The target is a ribbon-helix-helix domain-containing protein from Gammaproteobacteria.

Target sequence: MCTVFSGQNPFNYTSSARSLRICGHVTSIRLENKFWEILENLASTQEKTLGQFISKLYMEALDHQIDMKNFSSLLRCSCLIHLENTLGQVSAA

Starting binder sequence: HEEEEEEEELLEKLRRIFKDLQSLRKILDVMKEEFAKDAKKYSPEEVKKIEKFWKEIDERIDKLLKEVEKLQ

The predicted pose of the binder on its target:
Amino acid sequence: MCTVFSGQNPFNYTSSARSLRICGHVTSIRLENKFWEILENLASTQEKTLGQFISKLYMEALDHQIDMKNFSSLLRCSCLIHLENTLGQVSAA
Amino acid sequence: HEEEEEEEELLEKLRRIFKDLQSLRKILDVMKEEFAKDAKKYSPEEVKKIEKFWKEIDERIDKLLKEVEKLQ
């Protein structure tokens, strides 16, 4: 079947659930595959596994009393902030 | 030239950022459509937070795309 949306990978739009050990608890998180890709890149830039990085964000969210129903949204925001920070580094060059 | 190699690396990062932003914009549109179908599962307070989140994400993506255009 032909490529949909001219260079867009349909897999990016589908969600995947991943079971991660977060602060001693196995938690299932569902995100779109493109966000998982960006999160893995982000974790790698901090020399962390994906689970280590997400555990760090989870602890920071608890410290700031962020509603955990919105943790997936926090992860998506982290991806955008990562892209924004990377763009800022390019702009400063 | 060391400066030339650094410039090419920065341009590659810029191209990747642009492509990622376009992909995220598309995914956001799909997520908004799926949210609208499932809105009854959420409390009014949750709906308000989610709509505010979508608005903030739209604005941030627009800002970043404009910055990418300025650097090209």

All structures and outcomes here are computed rather than measured, with binding judged by a model's score for the interface.

## Design 1

What do I57V and L64E, both in the binder's second helix, do to binding?

Prediction: Computed binding goes down. Neither this design nor the starting one is placed reliably on the target, so contacts cannot explain the loss. The starting sequence remains the parent sequence.

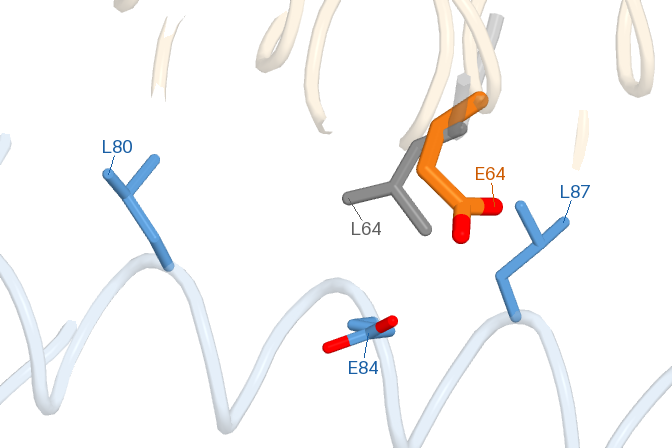
L64E near target Leu80, Glu84 and Leu87, with the old side chain gray, the new one orange and target residues blue. Dashes in these pictures mark polar contacts in a single prediction; the description keeps to bonds found in a majority of the models.

## Design 2

How does the binder fare with I17Q in the first helix and F53H in the second?

Prediction: It is inferior by the score. Both edits make a hydrophobic side chain more polar, but the binder's placement is still too uncertain to show why that hurts. Neither is kept.

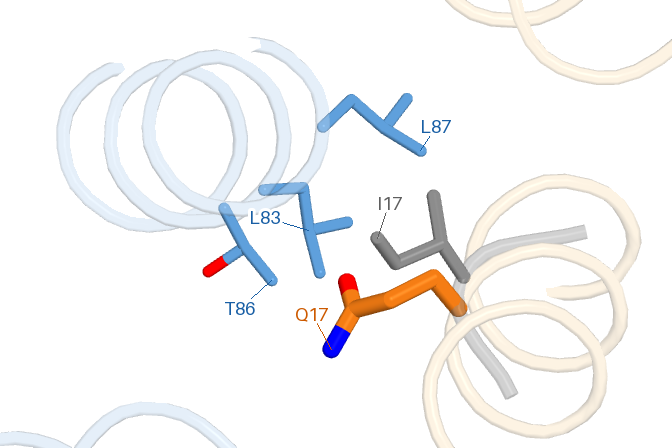
I17Q near target Leu83, Thr86 and Leu87.

## Design 3

What happens with R16K, K19S and F53W together?

Prediction: A predicted gain, and all three enter the parent sequence. The binder now has a well-defined position. Its Trp53 lays a broad ring against target Ser73 and Cys77. Its Lys16 forms a salt bridge with target Glu37, though close to the like charge of target Lys34, while Ser19 makes no lasting contact. The credit cannot be divided among the edits.

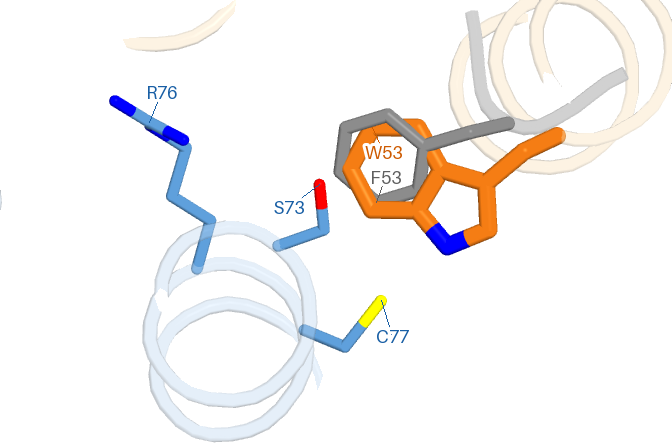
F53W with target Ser73, Arg76 and Cys77.

## Design 4

What is the effect of I57N and E67R in the second helix?

Prediction: Computed binding goes up, and both are kept. Binder Asn57 touches target Leu80, as the isoleucine did. Binder Glu67 only grazed target Leu87, whereas Arg67 rests against it and forms a salt bridge with target Glu84. Reversing the charge near an acidic residue plausibly helps, though it is not tested alone. Binder Leu24 also picks up target Lys34.

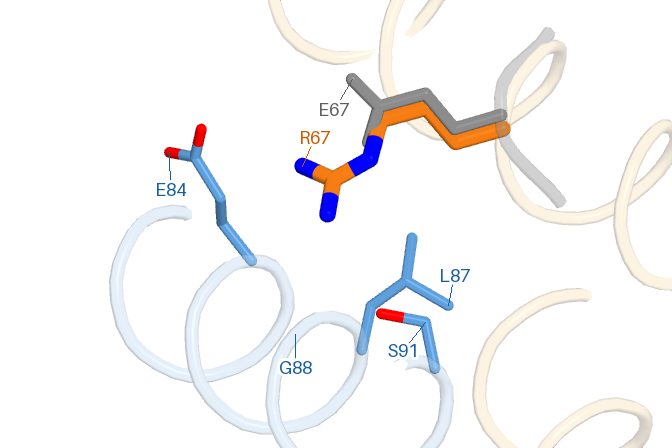
E67R with target Glu84, Leu87, Gly88 and Ser91.

## Design 5

Does M31L, in the first helix, make a difference?

Prediction: The design is superior by the score, so Leu31 stays. The methionine merely brushed target Glu32 and Arg76, while leucine sits against Arg76. Its branched, less flexible side chain may fit better along the arginine's hydrocarbon stem.

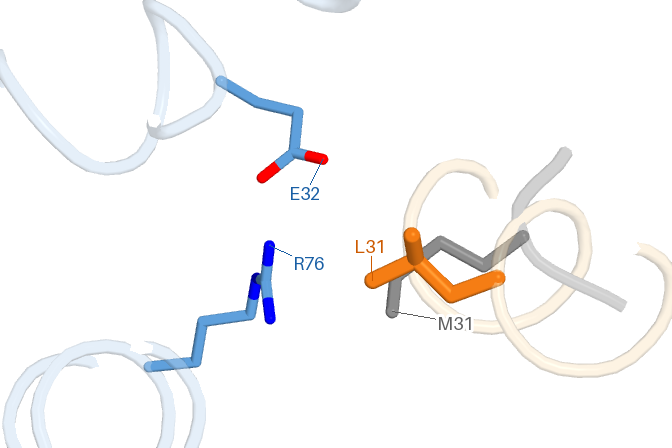
M31L with target Glu32 and Arg76.

## Design 6

What comes of placing two aromatics in the first helix, S23Y and I27W?

Prediction: A large predicted loss, and both are dropped. Binder Ser23 touched target Lys34, and Ile27 nestled among target Tyr13, Glu32, Lys34 and Phe35. With the rings in place, the binder has no reliable position. One or both may be too bulky for this site.

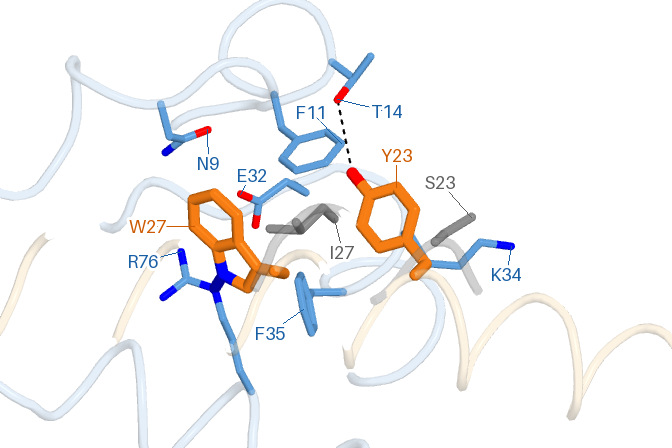
I27W and S23Y near target Glu32, Lys34, Phe35 and Arg76.

## Design 7

How does K26Y fare on its own?

Prediction: Computed binding is about level, and the parent sequence keeps Lys26. The tyrosine preserves the lysine's contact with target Tyr13 and adds target Gln8, but the extra reach brings no clear benefit.

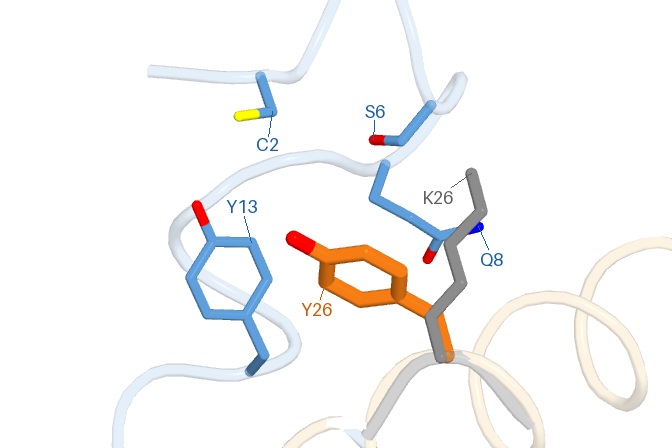
K26Y with target Gln8 and Tyr13.

## Design 8

What do L10M and I17N do in the first helix?

Prediction: Computed binding falls sharply, so neither is kept. Binder Leu10 lay against target Val90, and Ile17 against target Thr86 and Leu87. Now the whole arrangement is uncertain. Asparagine is the likelier culprit, since it puts a polar amide on a largely hydrophobic patch. Glutamine here was also part of a loss, though neither edit is isolated.

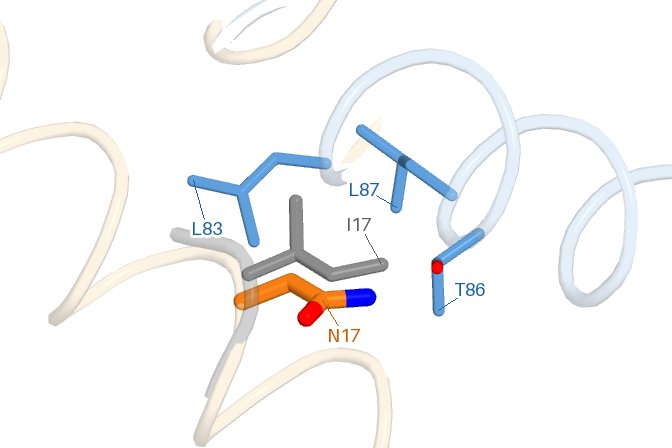
I17N near target Leu83, Thr86 and Leu87.

## Design 9

What follows from L10K and S23I?

Prediction: A predicted gain, and both join the parent sequence. Binder Lys10 keeps the leucine's contact with target Val90. Where Ser23 reached only target Lys34, Ile23 also meets target Asn12 and Tyr13. That wider nonpolar contact may be the source of the gain, which comes even though binder Leu24 loses touch with target Leu80.

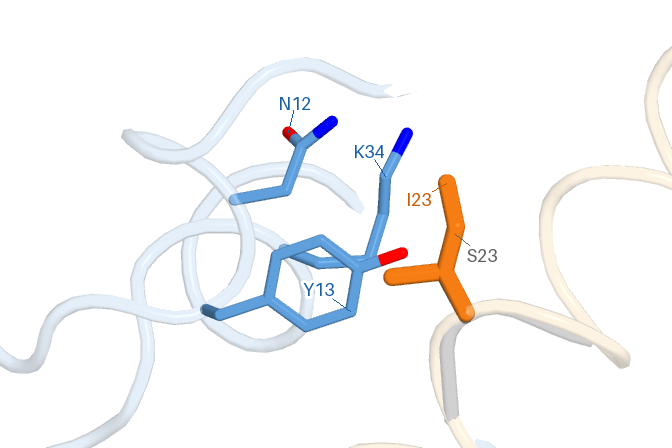
S23I with target Asn12, Tyr13 and Lys34.

## Design 10

How does binding respond to D20N, K26L and L64V?

Prediction: The design is far inferior by the score, has no dependable placement and is set aside. Binder Asp20 formed a salt bridge with target Lys34, despite lying near target Glu37, and neutral asparagine cannot replace that charge pairing. Binder Lys26 touched target Tyr13, and Leu64 touched target Glu84. Shortening those two side chains could also contribute.

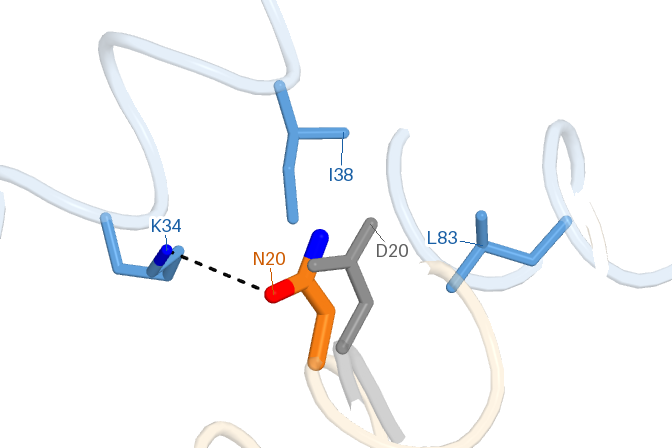
D20N near target Lys34, Ile38 and Leu83.

## Design 11

What happens when L31M is paired with I61W?

Prediction: A large predicted loss, leaving the parent sequence unchanged. Binder Leu31 rested on target Arg76 and Ile61 on target Leu80, but the new design cannot be placed with confidence. Methionine reverses an earlier gain, yet well-placed designs have carried it, so crowding by the tryptophan may add to the damage.

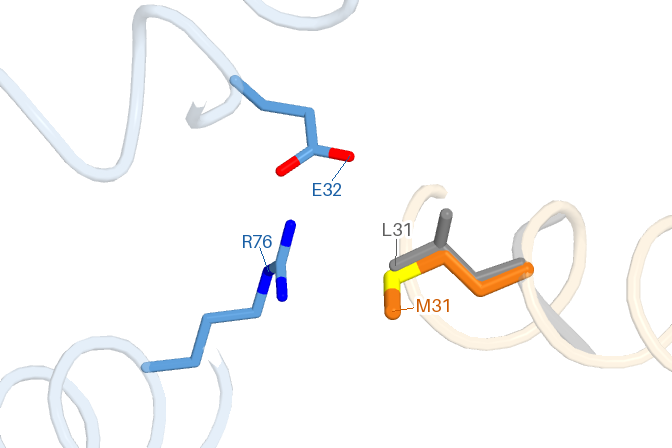
L31M near target Glu32 and Arg76.

## Design 12

What is the combined effect of L14Q, L24M and L71Q?

Prediction: Computed binding goes down, and none is kept. Binder Gln14 still touches target Val90. Binder Met24 retains target Phe35 and Ile38, loses Lys34, and reaches Cys79, Leu80 and Leu83. At the end of the second helix, Gln71 trades leucine's packing against target Ser91 for a hydrogen bond to it and touches target Leu87. The added contacts do not explain the loss, though giving up two hydrophobic leucines for glutamines might.

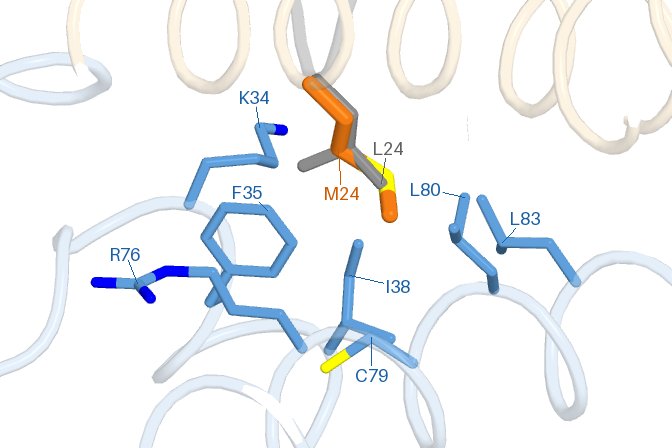
L24M with target Lys34, Phe35, Ile38, Cys79, Leu80 and Leu83.

## Design 13

What does L24E do by itself?

Prediction: Computed binding drops steeply, and Leu24 stays. The leucine sat against target Lys34, Phe35 and Ile38, whereas the glutamate design has no settled position. Burying a charge among hydrophobic side chains probably costs more than the nearby lysine can repay.

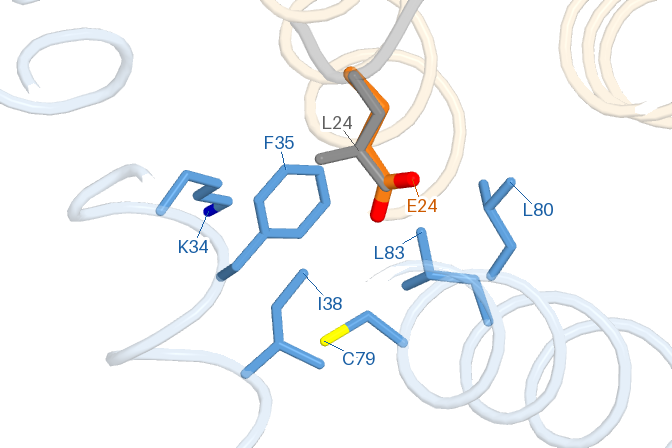
L24E near target Lys34, Phe35, Ile38 and Leu80.

## Design 14

How do L24Y and R67N fare together?

Prediction: The design is inferior by the score and is not carried forward. Binder Tyr24 keeps target Phe35, gives up Lys34 and Ile38, meets Arg76, Cys79 and Leu80, and hydrogen-bonds to the Arg76 backbone. Binder Asn67 only skims target Leu87, which the arginine lay against, and binder Asn57 loses target Leu80. The new hydrogen bond apparently does not offset the lost packing.

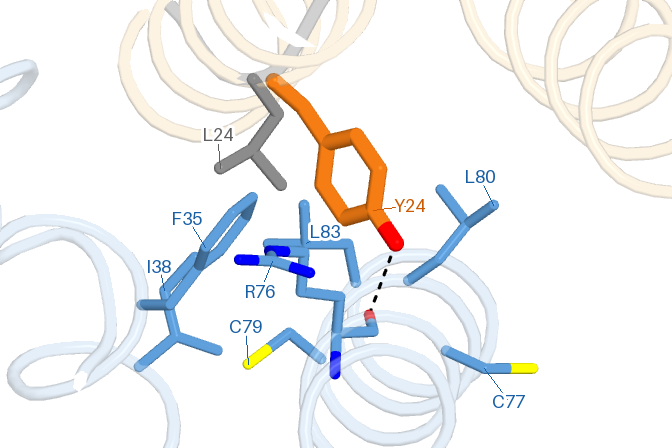
L24Y with target Phe35, Arg76, Cys79 and Leu80.

## Design 15

What comes of enlarging two hydrophobic side chains with L14F and V68I?

Prediction: Computed binding hardly moves, and the parent sequence stands. Binder Phe14 adds target Leu87 to the existing Val90 contact, while Ile68 touches Leu87 as valine did. Elsewhere, binder Lys10 gains a hydrogen bond to the backbone of target Ala93 and Leu24 regains target Leu80, but Leu71 loses target Ser91. The extra bulk seems tolerated without being rewarded.

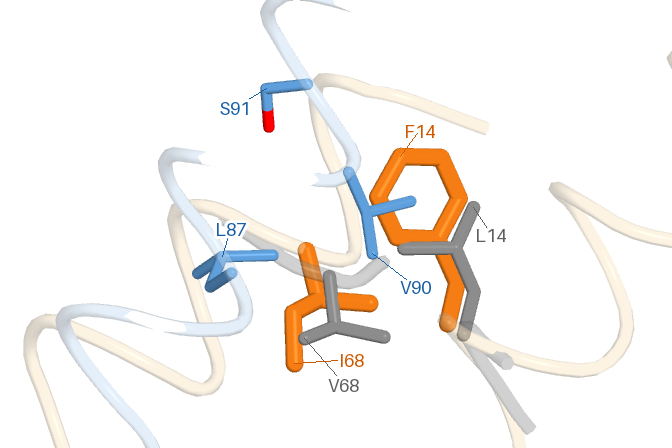
L14F and V68I with target Leu87, Val90 and Ser91.

## Design 16

What do K13R in the first helix and I50N in the second do?

Prediction: The design is superior by the score, and both are kept. Binder Arg13 touches target Val90 just as lysine did, and position 50 has no persistent target contact with either residue. Binder Leu24 recovers target Leu80, but that also happened in the previous design without a gain, so the contacts leave this result unexplained.

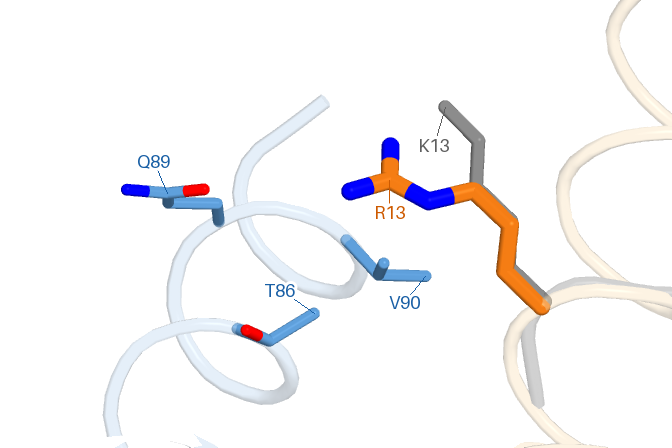
K13R with target Thr86, Gln89 and Val90.

## Design 17

How does the binder respond to E8R, E45K and W54F?

Prediction: No clear predicted change, and the edits are not kept. None of these positions holds a contact with the target before or after, which may be why even two charge reversals matter little. Binder Trp53 gains a contact with target Arg76, to no evident advantage.

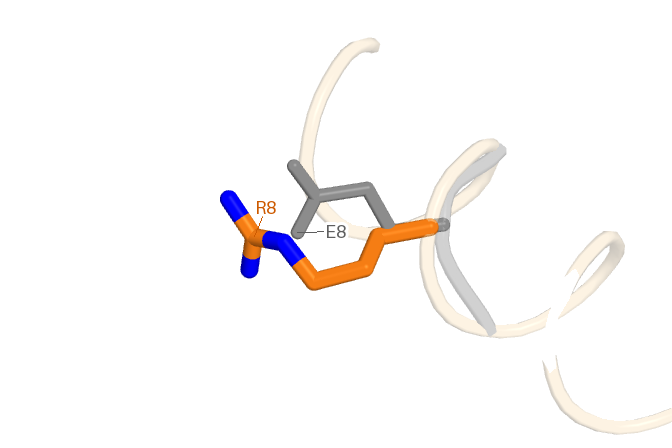
E8R, with no target residue close enough to be drawn.

## What the predictions favor

Design 16 is the best overall, with a confidently modelled interface and predicted binding far above the start. It carries L10K, K13R, R16K, K19S, S23I, M31L, I50N, F53W, I57N and E67R.

Final binder sequence: HEEEEEEEEKLERLRKIFSDLQILRKILDVLKEEFAKDAKKYSPEEVKKNEKWWKENDERIDKLLKRVEKLQ

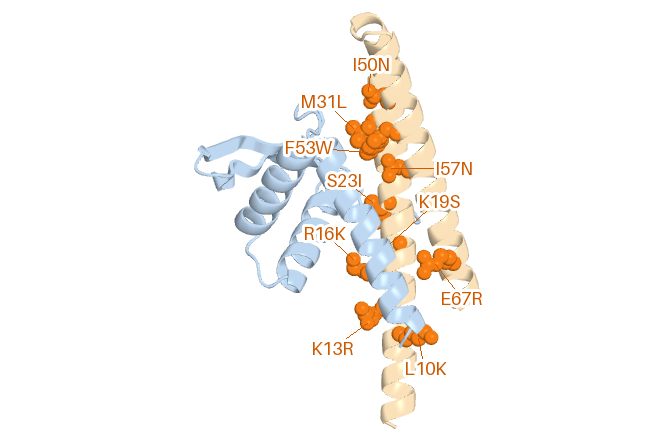
The whole final complex, with the target pale blue, the binder pale orange and side chains that differ from the start as orange spheres.

The predictions favor medium-sized aliphatic side chains along the binder's first helix. Leu24 sits against target Lys34, Phe35, Ile38 and Leu80, while Ile23 and Ile27 share target Tyr13. Ile17 covers target Thr86 and Leu87, Leu21 meets target Leu83, and Leu31 meets target Arg76. Beside them, binder Asp20 and Lys16 supply charges complementary to target Lys34 and Glu37.

On the second helix, the favored design has Trp53 against target Ser73 and Cys77, Asn57 and Ile61 against target Leu80, and Leu64 against target Glu84. Binder Arg67 and Val68 flank target Leu87. The arginine's earlier salt bridge is absent from the final model, so its long side chain may matter as much as its charge.

The clearest thing to avoid is a negative charge at binder position 24. With less certainty, because the edits came in groups, the predictions also disfavor polar residues at 17, neutralizing Asp20, and large rings at 23, 27 or 61. Aromatics are tolerated at 14 and 26, but reaching more target residues does not in itself raise computed binding.